User: Which surface of its target does this nanobody cover? The target is a DUF3572 domain-containing protein from Paracoccus.

Target sequence: MTYTRESAQELATAVLLHLAERPDLIQDFLGQTGLDAGALRKVATSPDIALHVLDYVLEDDRRVLDAARDVQVAPGDLMQARTALAGPGSYGWEV

Starting nanobody: QWQLVESGGGLVQAGGSLRLSCTASGRISRIFVMGWYRQTAGNEREWVAYISILGNANYADSVKGRFTISRDNAKNTVYLQMNSLKPEDTAVYYCAAAKGVHAKLSDPSNVDSWGQGTPVTVSS

Structure prediction before any mutation:
Amino acid sequence: MTYTRESAQELATAVLLHLAERPDLIQDFLGQTGLDAGALRKVATSPDIALHVLDYVLEDDRRVLDAARDVQVAPGDLMQARTALAGPGSYGWEV
Amino acid sequence: QWQLVESGGGLVQAGGSLRLSCTASGRISRIFVMGWYRQTAGNEREWVAYISILGNANYADSVKGRFTISRDNAKNTVYLQMNSLKPEDTAVYYCAAAKGVHAKLSDPSNVDSWGQGTPVTVSS
Repeated sequence: MTYTRESAQELATAVLLHLAERPDLIQDFLGQTGLDAGALRKVATSPDIALHVLDYVLEDDRRVLDAARDVQVAPGDLMQARTALAGPGSYGWEV
Repeated sequence: QWQLVESGGGLVQAGGSLRLSCTASGRISRIFVMGWYRQTAGNEREWVAYISILGNANYADSVKGRFTISRDNAKNTVYLQMNSLKPEDTAVYYCAAAKGVHAKLSDPSNVDSWGQGTPVTVSS
């Protein structure tokens, strides 16, 4: 699937809900990012929070496979969505 | 397993309005796309509208400009506001839901769960 910023935010929102059902994953995600749980309400409108979600899952091949299956997308969709949100320049923002 | 429960159907005169609601319960975090179908006696279910997890709405041509779909994610509820109703809108209205984040509910094969239906009658 070709991703726009909007469809990438849709995917990130669904992936966050996937994480929220798994207490170990959501706690690990919040700990790694430093986000408080209330900030997650903004995932639908914040590219920054959406990027945090996708990056967390993309760090681990098992997380990618499980999330992709759960939200019914191809595993490669997660990286394509990340790229659509981050723009040219790839994973990790340039200074 | 999750359930879809519709409400808001009834009898209304042509030109009137109704608002349908559908609430999902159970394992709701796996429902990303919600929408509405309708069915008249002797016919297949006809797609009406669907809405993405972010609120992007899609409508069948026959209802564009008259019907509005919306959702309240906090309540796991989708609404169908039906204005300028016509006798041709008389049908049983079914809530539909899908697990796929990008599912297009205009194709009934993408529907993972159906509600029981709520009847709407529009009299002349």

Expert: It covers a helical face running from target S7 to E21, the nearby N-terminus, and a patch around target D70 and V71. Numbering is sequential along each chain, with no antibody scheme. Structures and outcomes alike are computed rather than measured, with binding changes reflecting how a structure predictor rates each interface.

User: Take L54T+V101K+H102F. In CDR2, L54 rests on target Q9, E10 and A44. In CDR3, V101 meets target E10, L11, A14 and V71, and H102 meets target M1, Y3, S7 and E10. True or false: this variant and the start bind about equally?

Expert: False; predicted binding is far worse. No reliable pose emerges, and the mutations cannot be judged separately.

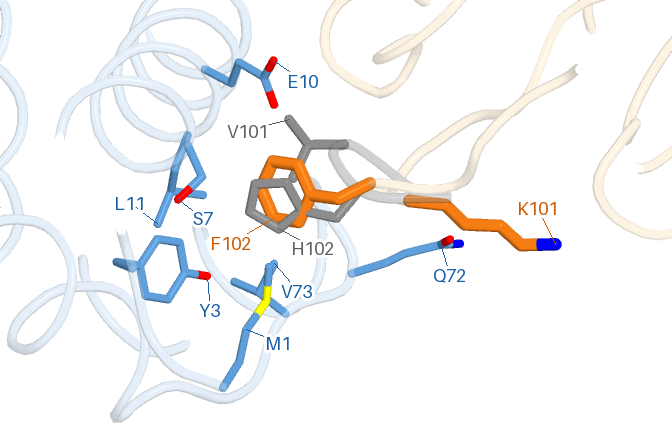
H102F and V101K near target Y3, E10 and L11, with old side chains gray, new ones orange and target residues blue. In every panel, a dashed line is a polar contact in that particular model; only those that persist from model to model count as bonds in the text.

User: Binder V101 also shares a backbone hydrogen bond with target V71. Does V101Y alone strengthen or weaken the complex?

Expert: It greatly weakens the predicted complex, leaving no dependable pose. The space between target L11, A14 and V71 is probably too small for a ring.

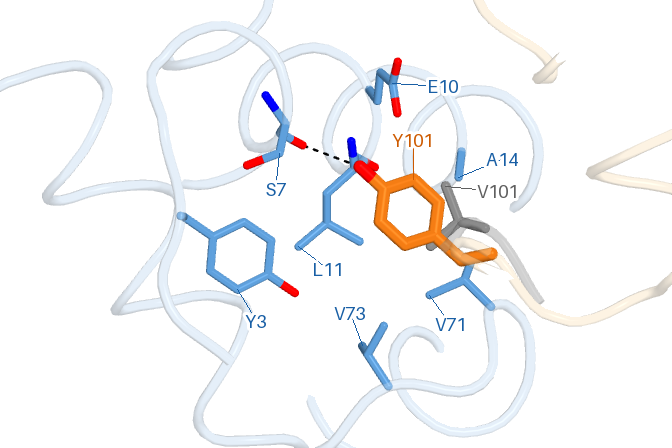
V101Y beside target L11, A14 and V71.

User: S52 in CDR2 hydrogen-bonds to target E10. Would S52R count as affinity-maturing?

Expert: Yes, predicted affinity rises, making this the running best. Arginine lies against target E10 and forms a salt bridge. That apparently outweighs losing binder R30's bridge to target E21 and binder N56's hydrogen bond to target E10.

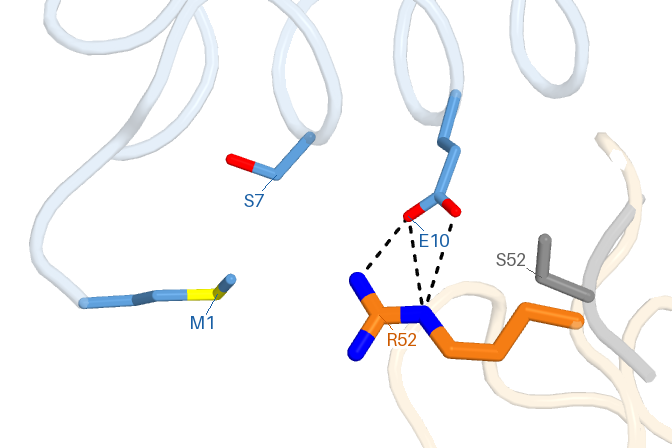
S52R with target M1, S7 and E10.

User: F32L+R52S+H102F changes CDR1's F32, which touches target A14 and V71, removes that arginine from target E10, and replaces the histidine bonded to target Y3. Is binding about equal to the running best's?

Expert: No, it is predicted to be better, and all three mutations carry forward. Binder L32 keeps the same partners, S52 and N56 hydrogen-bond to target E10 again, and binder R30 regains target E21. Binder F102 touches target M1, Y3 and S7 and extends to E10, L11 and V73. This broader nonpolar packing may help, though the variant does not isolate it.

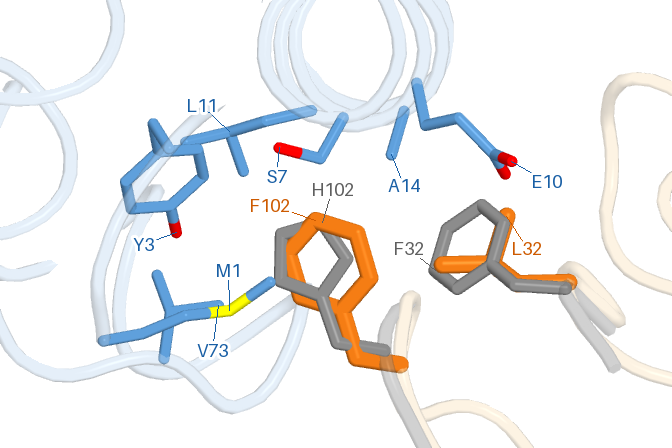
H102F and F32L with target Y3, L11, A14 and V73.

User: S52R+A57T+V101F alters the serine at target E10, a CDR2 alanine with no lasting contact, and the valine against target L11 and A14. Stronger or weaker?

Expert: Far weaker in the prediction, with no trustworthy placement. Since S52R helps earlier and V101Y hurts, crowding by the ring is the likeliest cause.

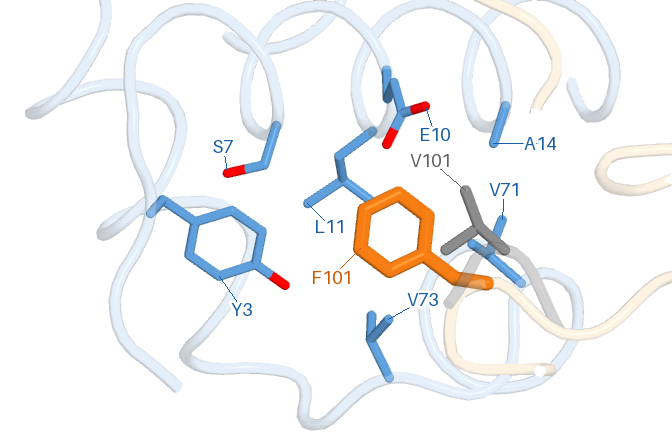
V101F among target L11, A14 and V71.

User: G100 in CDR3 only grazes target V71 and Q72. Would G100Q mature affinity?

Expert: No, computed affinity drops sharply and the pose becomes uncertain. The loop may lack room for a side chain, or need a backbone shape that glycine adopts easily.

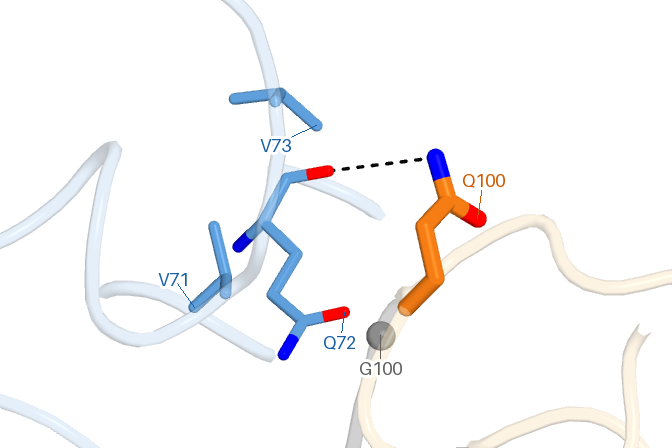
G100Q near target V71, Q72 and V73.

User: Consider R30D+L54F+F102N. R30 in CDR1 lies along target L17 and H18 and pairs with E21 and D70, close to R22. Binder L54 touches target Q9, E10, T13 and A44, and binder F102 covers the patch around target Y3. Is it true that binding stays about level?

Expert: No, modelled binding is far worse, without a credible pose. Charge repulsion at binder position 30, crowding at 54 and lost packing at 102 could each contribute.

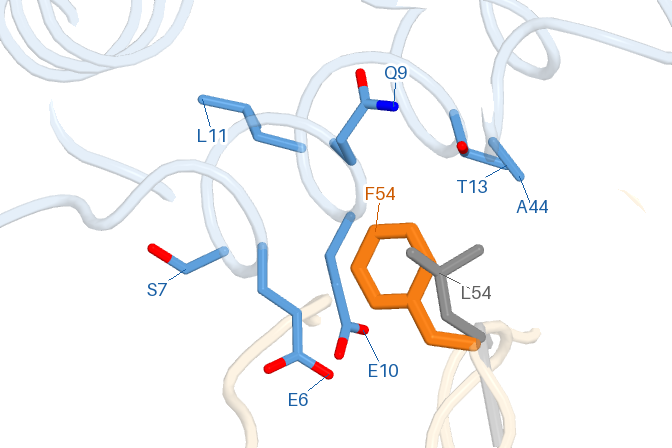
L54F laid onto the earlier pose, near target Q9, E10, T13 and A44.

User: Binder F102 spans target M1, Y3, S7, E10, L11 and V73. Does F102L tighten or loosen the complex?

Expert: It is predicted to loosen it greatly. Leucine reaches only target M1 and Y3, and binder L32 loses target V71. Being nonpolar seems insufficient here without the breadth of a ring.

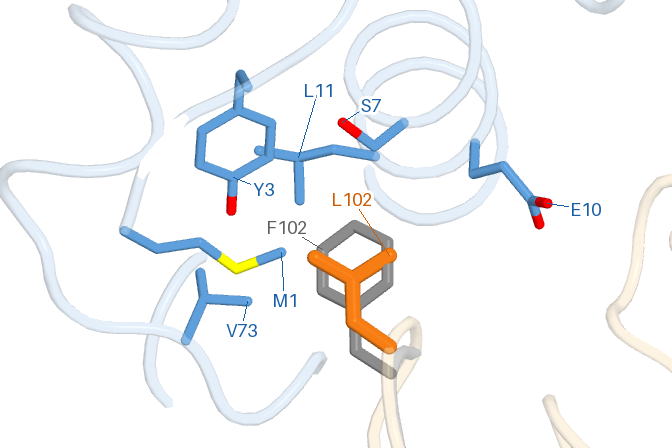
F102L with target M1, Y3, L11 and V73.

User: R30W+L32F+S52E changes the binder's partners for target E21 and D70, for A14 and V71, and for E10, respectively. Is that affinity maturation?

Expert: No, expected affinity erodes severely, and no clear pose remains. Losing salt bridges and putting an acid beside target E10 are plausible causes that cannot be separated here.

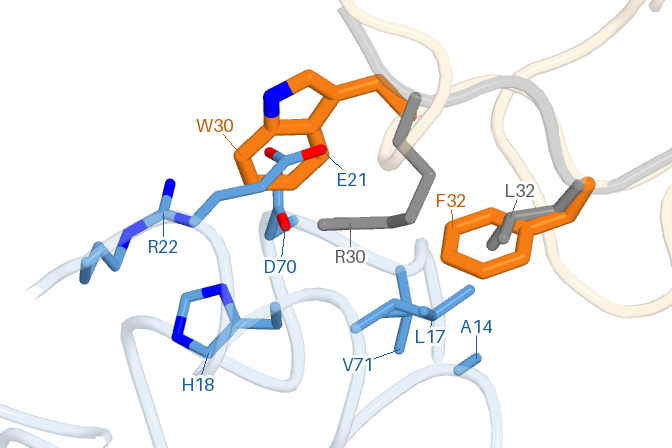
R30W and L32F laid onto the earlier pose, near target A14, E21 and D70.

User: R30K keeps a positive charge where arginine pairs with target E21 and D70. True or false: it binds about as well as the running best?

Expert: False; predicted binding is much worse, with no settled placement. Charge alone appears insufficient, perhaps because arginine's longer reach and forked tip offer hydrogen bonds that lysine cannot match.

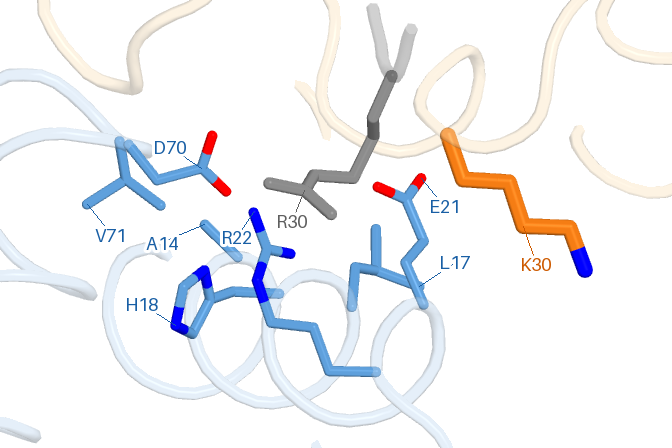
R30K laid onto the earlier pose, near target L17, E21 and D70.

User: Does G100L, at the glycine skimming target V71 and Q72, strengthen or weaken the complex?

Expert: It weakens the modelled complex drastically, and the pose is unreliable. Polar and nonpolar replacements both lose, suggesting that glycine's size or flexibility matters.

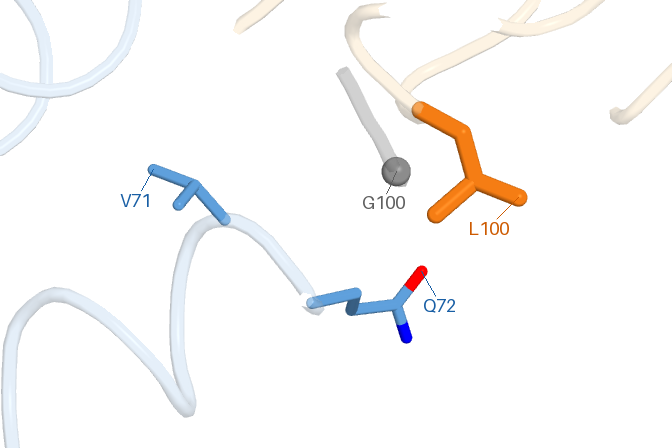
G100L beside target V71 and Q72.

User: I28 in CDR1 has no consistent target contact. Would I28S improve affinity?

Expert: No, predicted affinity falls steeply. Serine hydrogen-bonds to target E21, and binder I31, I53 and K99 gain contacts with target L17, A14 and D70, respectively. However, binder R30 loses its salt bridges to target E21 and D70. Isoleucine may hold the loop in a shape that positions that arginine.

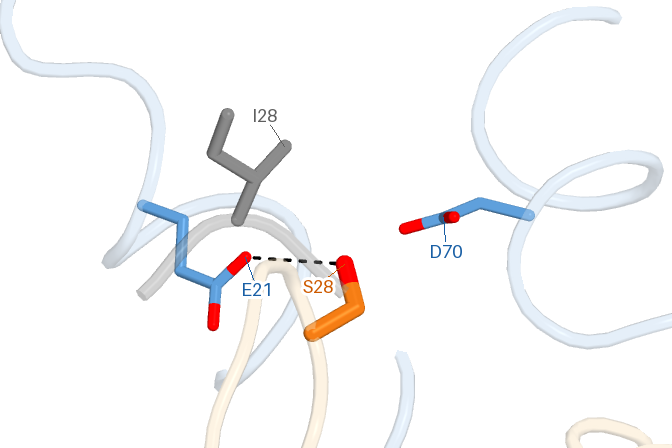
I28S near target E21 and D70, with the old binder laid onto the new pose.

User: R30N replaces the arginine bridging those same target acids. Is binding about unchanged?

Expert: No, it is computed to be far worse, with no convincing pose. Asparagine is short and neutral, so this fits a need for both reach and charge.

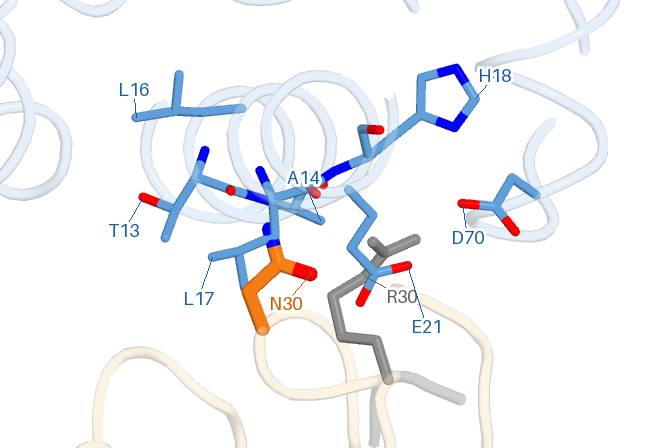
R30N laid onto the earlier pose, near target L17, E21 and D70.

User: In CDR2, S52 hydrogen-bonds to target E10, and N56 to target E6 and E10. V111 in CDR3 has no regular contact. Does S52N+N56R+V111I strengthen or weaken binding?

Expert: It weakens predicted binding greatly, leaving the placement unresolved. The hydrogen bonds around target E10 may be disrupted, but no single mutation can be blamed.

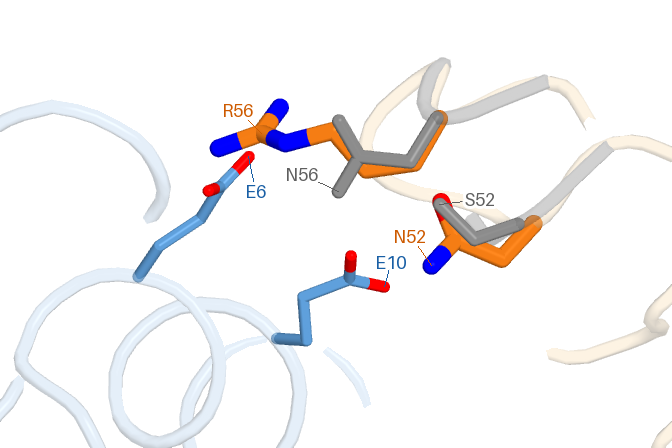
N56R and S52N laid onto the earlier pose, near target E6 and E10.

User: V101T keeps roughly the shape of the valine against target E10, L11, A14 and V71. Is it affinity-maturing?

Expert: No, modelled affinity is far lower, and there is no firm pose. Threonine swaps a methyl for a hydroxyl, which is probably costly to bury in this largely nonpolar spot.

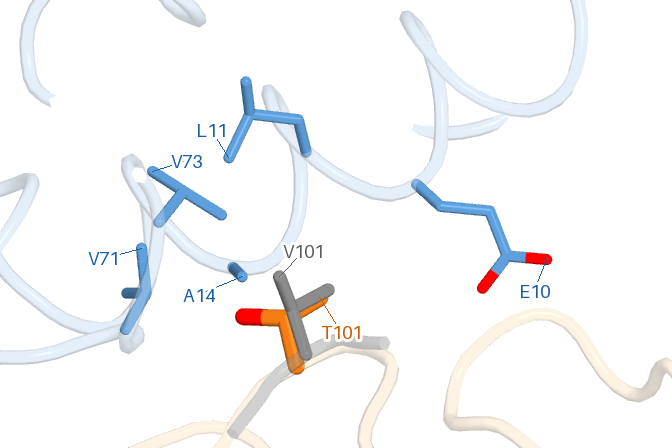
V101T laid onto the earlier pose, near target L11, A14 and V71.

User: L54V shortens the leucine on target Q9, E10, T13 and A44. True or false: it matches the running best?

Expert: False; it is predicted to bind worse. Valine keeps target E10 and T13 but seems too short for Q9 and A44. Binder N56 also loses its bond to target E6, although binder I53 picks up target L17.

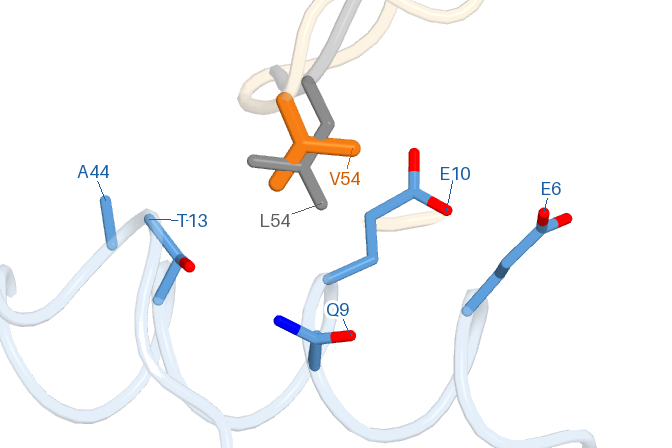
L54V with target Q9, E10, T13 and A44.

User: Binder L32 sits against target A14 and V71. Does L32D make the complex stronger or weaker?

Expert: Much weaker, by prediction. Aspartate makes no stable contact and the pose shifts: binder K99 pairs with target E21, while binder S52 loses target E10. A charge probably suits this nonpolar patch poorly.

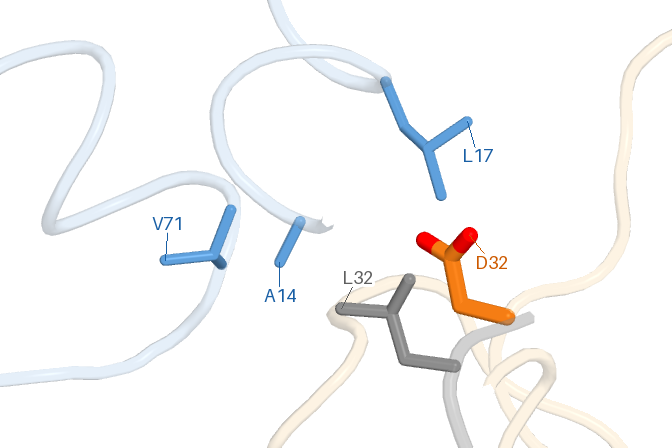
L32D near target A14, L17 and V71.

User: I53 in CDR2 touches target T13. Would I53L be a maturing mutation?

Expert: Yes, predicted affinity improves, and this becomes the running best. Leucine reaches target T13, A14 and L17, and binder L54 gains a backbone hydrogen bond to target E10, though binder N56 loses target E6. Branching farther from the backbone likely fits the helix better.

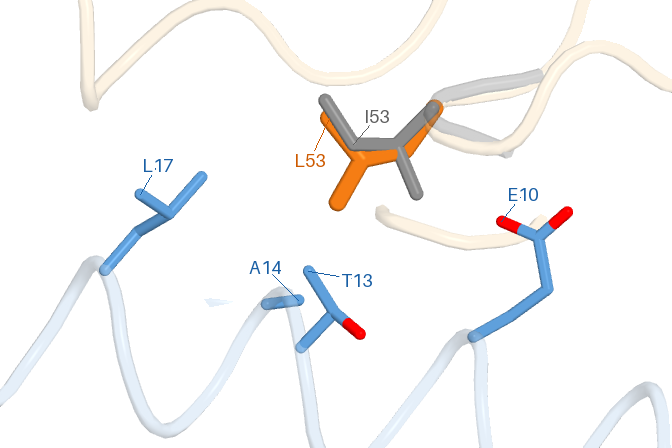
I53L against target T13, A14 and L17.

User: R27 in CDR1 just brushes target E21. True or false: R27G and the running best bind about equally?

Expert: True, according to the prediction, and the mutation is not kept. Glycine has no persistent contact, and the arginine apparently contributes little.

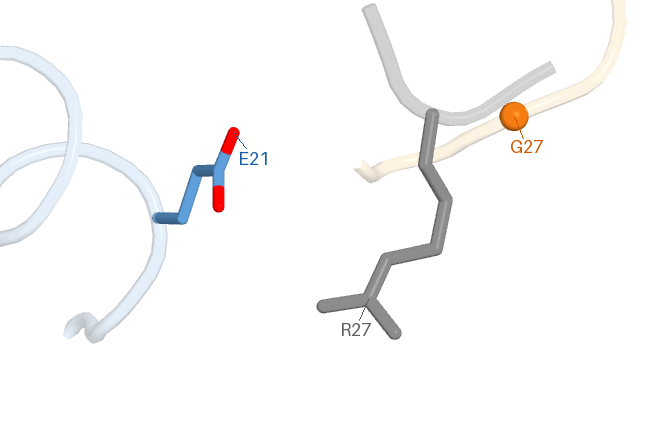
R27G near target E21.

User: Which design is best overall?

Expert: The one carrying F32L+I53L+H102F. It has a confidently modelled interface and is predicted to bind far better than the start.

Final sequence: QWQLVESGGGLVQAGGSLRLSCTASGRISRILVMGWYRQTAGNEREWVAYISLLGNANYADSVKGRFTISRDNAKNTVYLQMNSLKPEDTAVYYCAAAKGVFAKLSDPSNVDSWGQGTPVTVSS

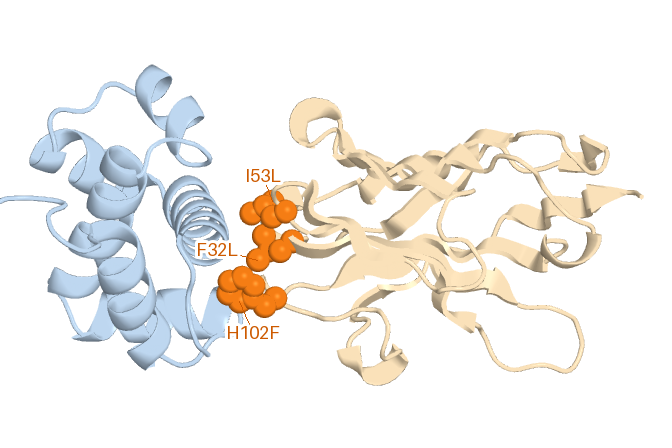
The whole final complex, with the target pale blue, the binder pale orange and side chains that differ from the start as orange spheres.

User: What does this target want from a binder?

Expert: The predictions favor closely fitted nonpolar side chains along its helix, with polar partners for its acids. In CDR3, that means glycine at 100, a compact nonpolar valine at 101, and phenylalanine at 102 spanning target Y3, L11 and V73. Leucines suit binder positions 32, 53 and 54, together covering target T13, A14, L17, A44 and V71. Binder position 30 favors arginine paired with target D70, while binder S52 and N56 supply hydrogen bonds to target E10. Arginine at 52 also helps in the starting background.

The predictions disfavor bulk at binder position 100, a ring or hydroxyl at 101, leucine at 102, valine at 54 and an acid at 32. They also argue against replacing binder R30, even with lysine, and against serine at 28, where isoleucine seems to matter without steadily touching the target.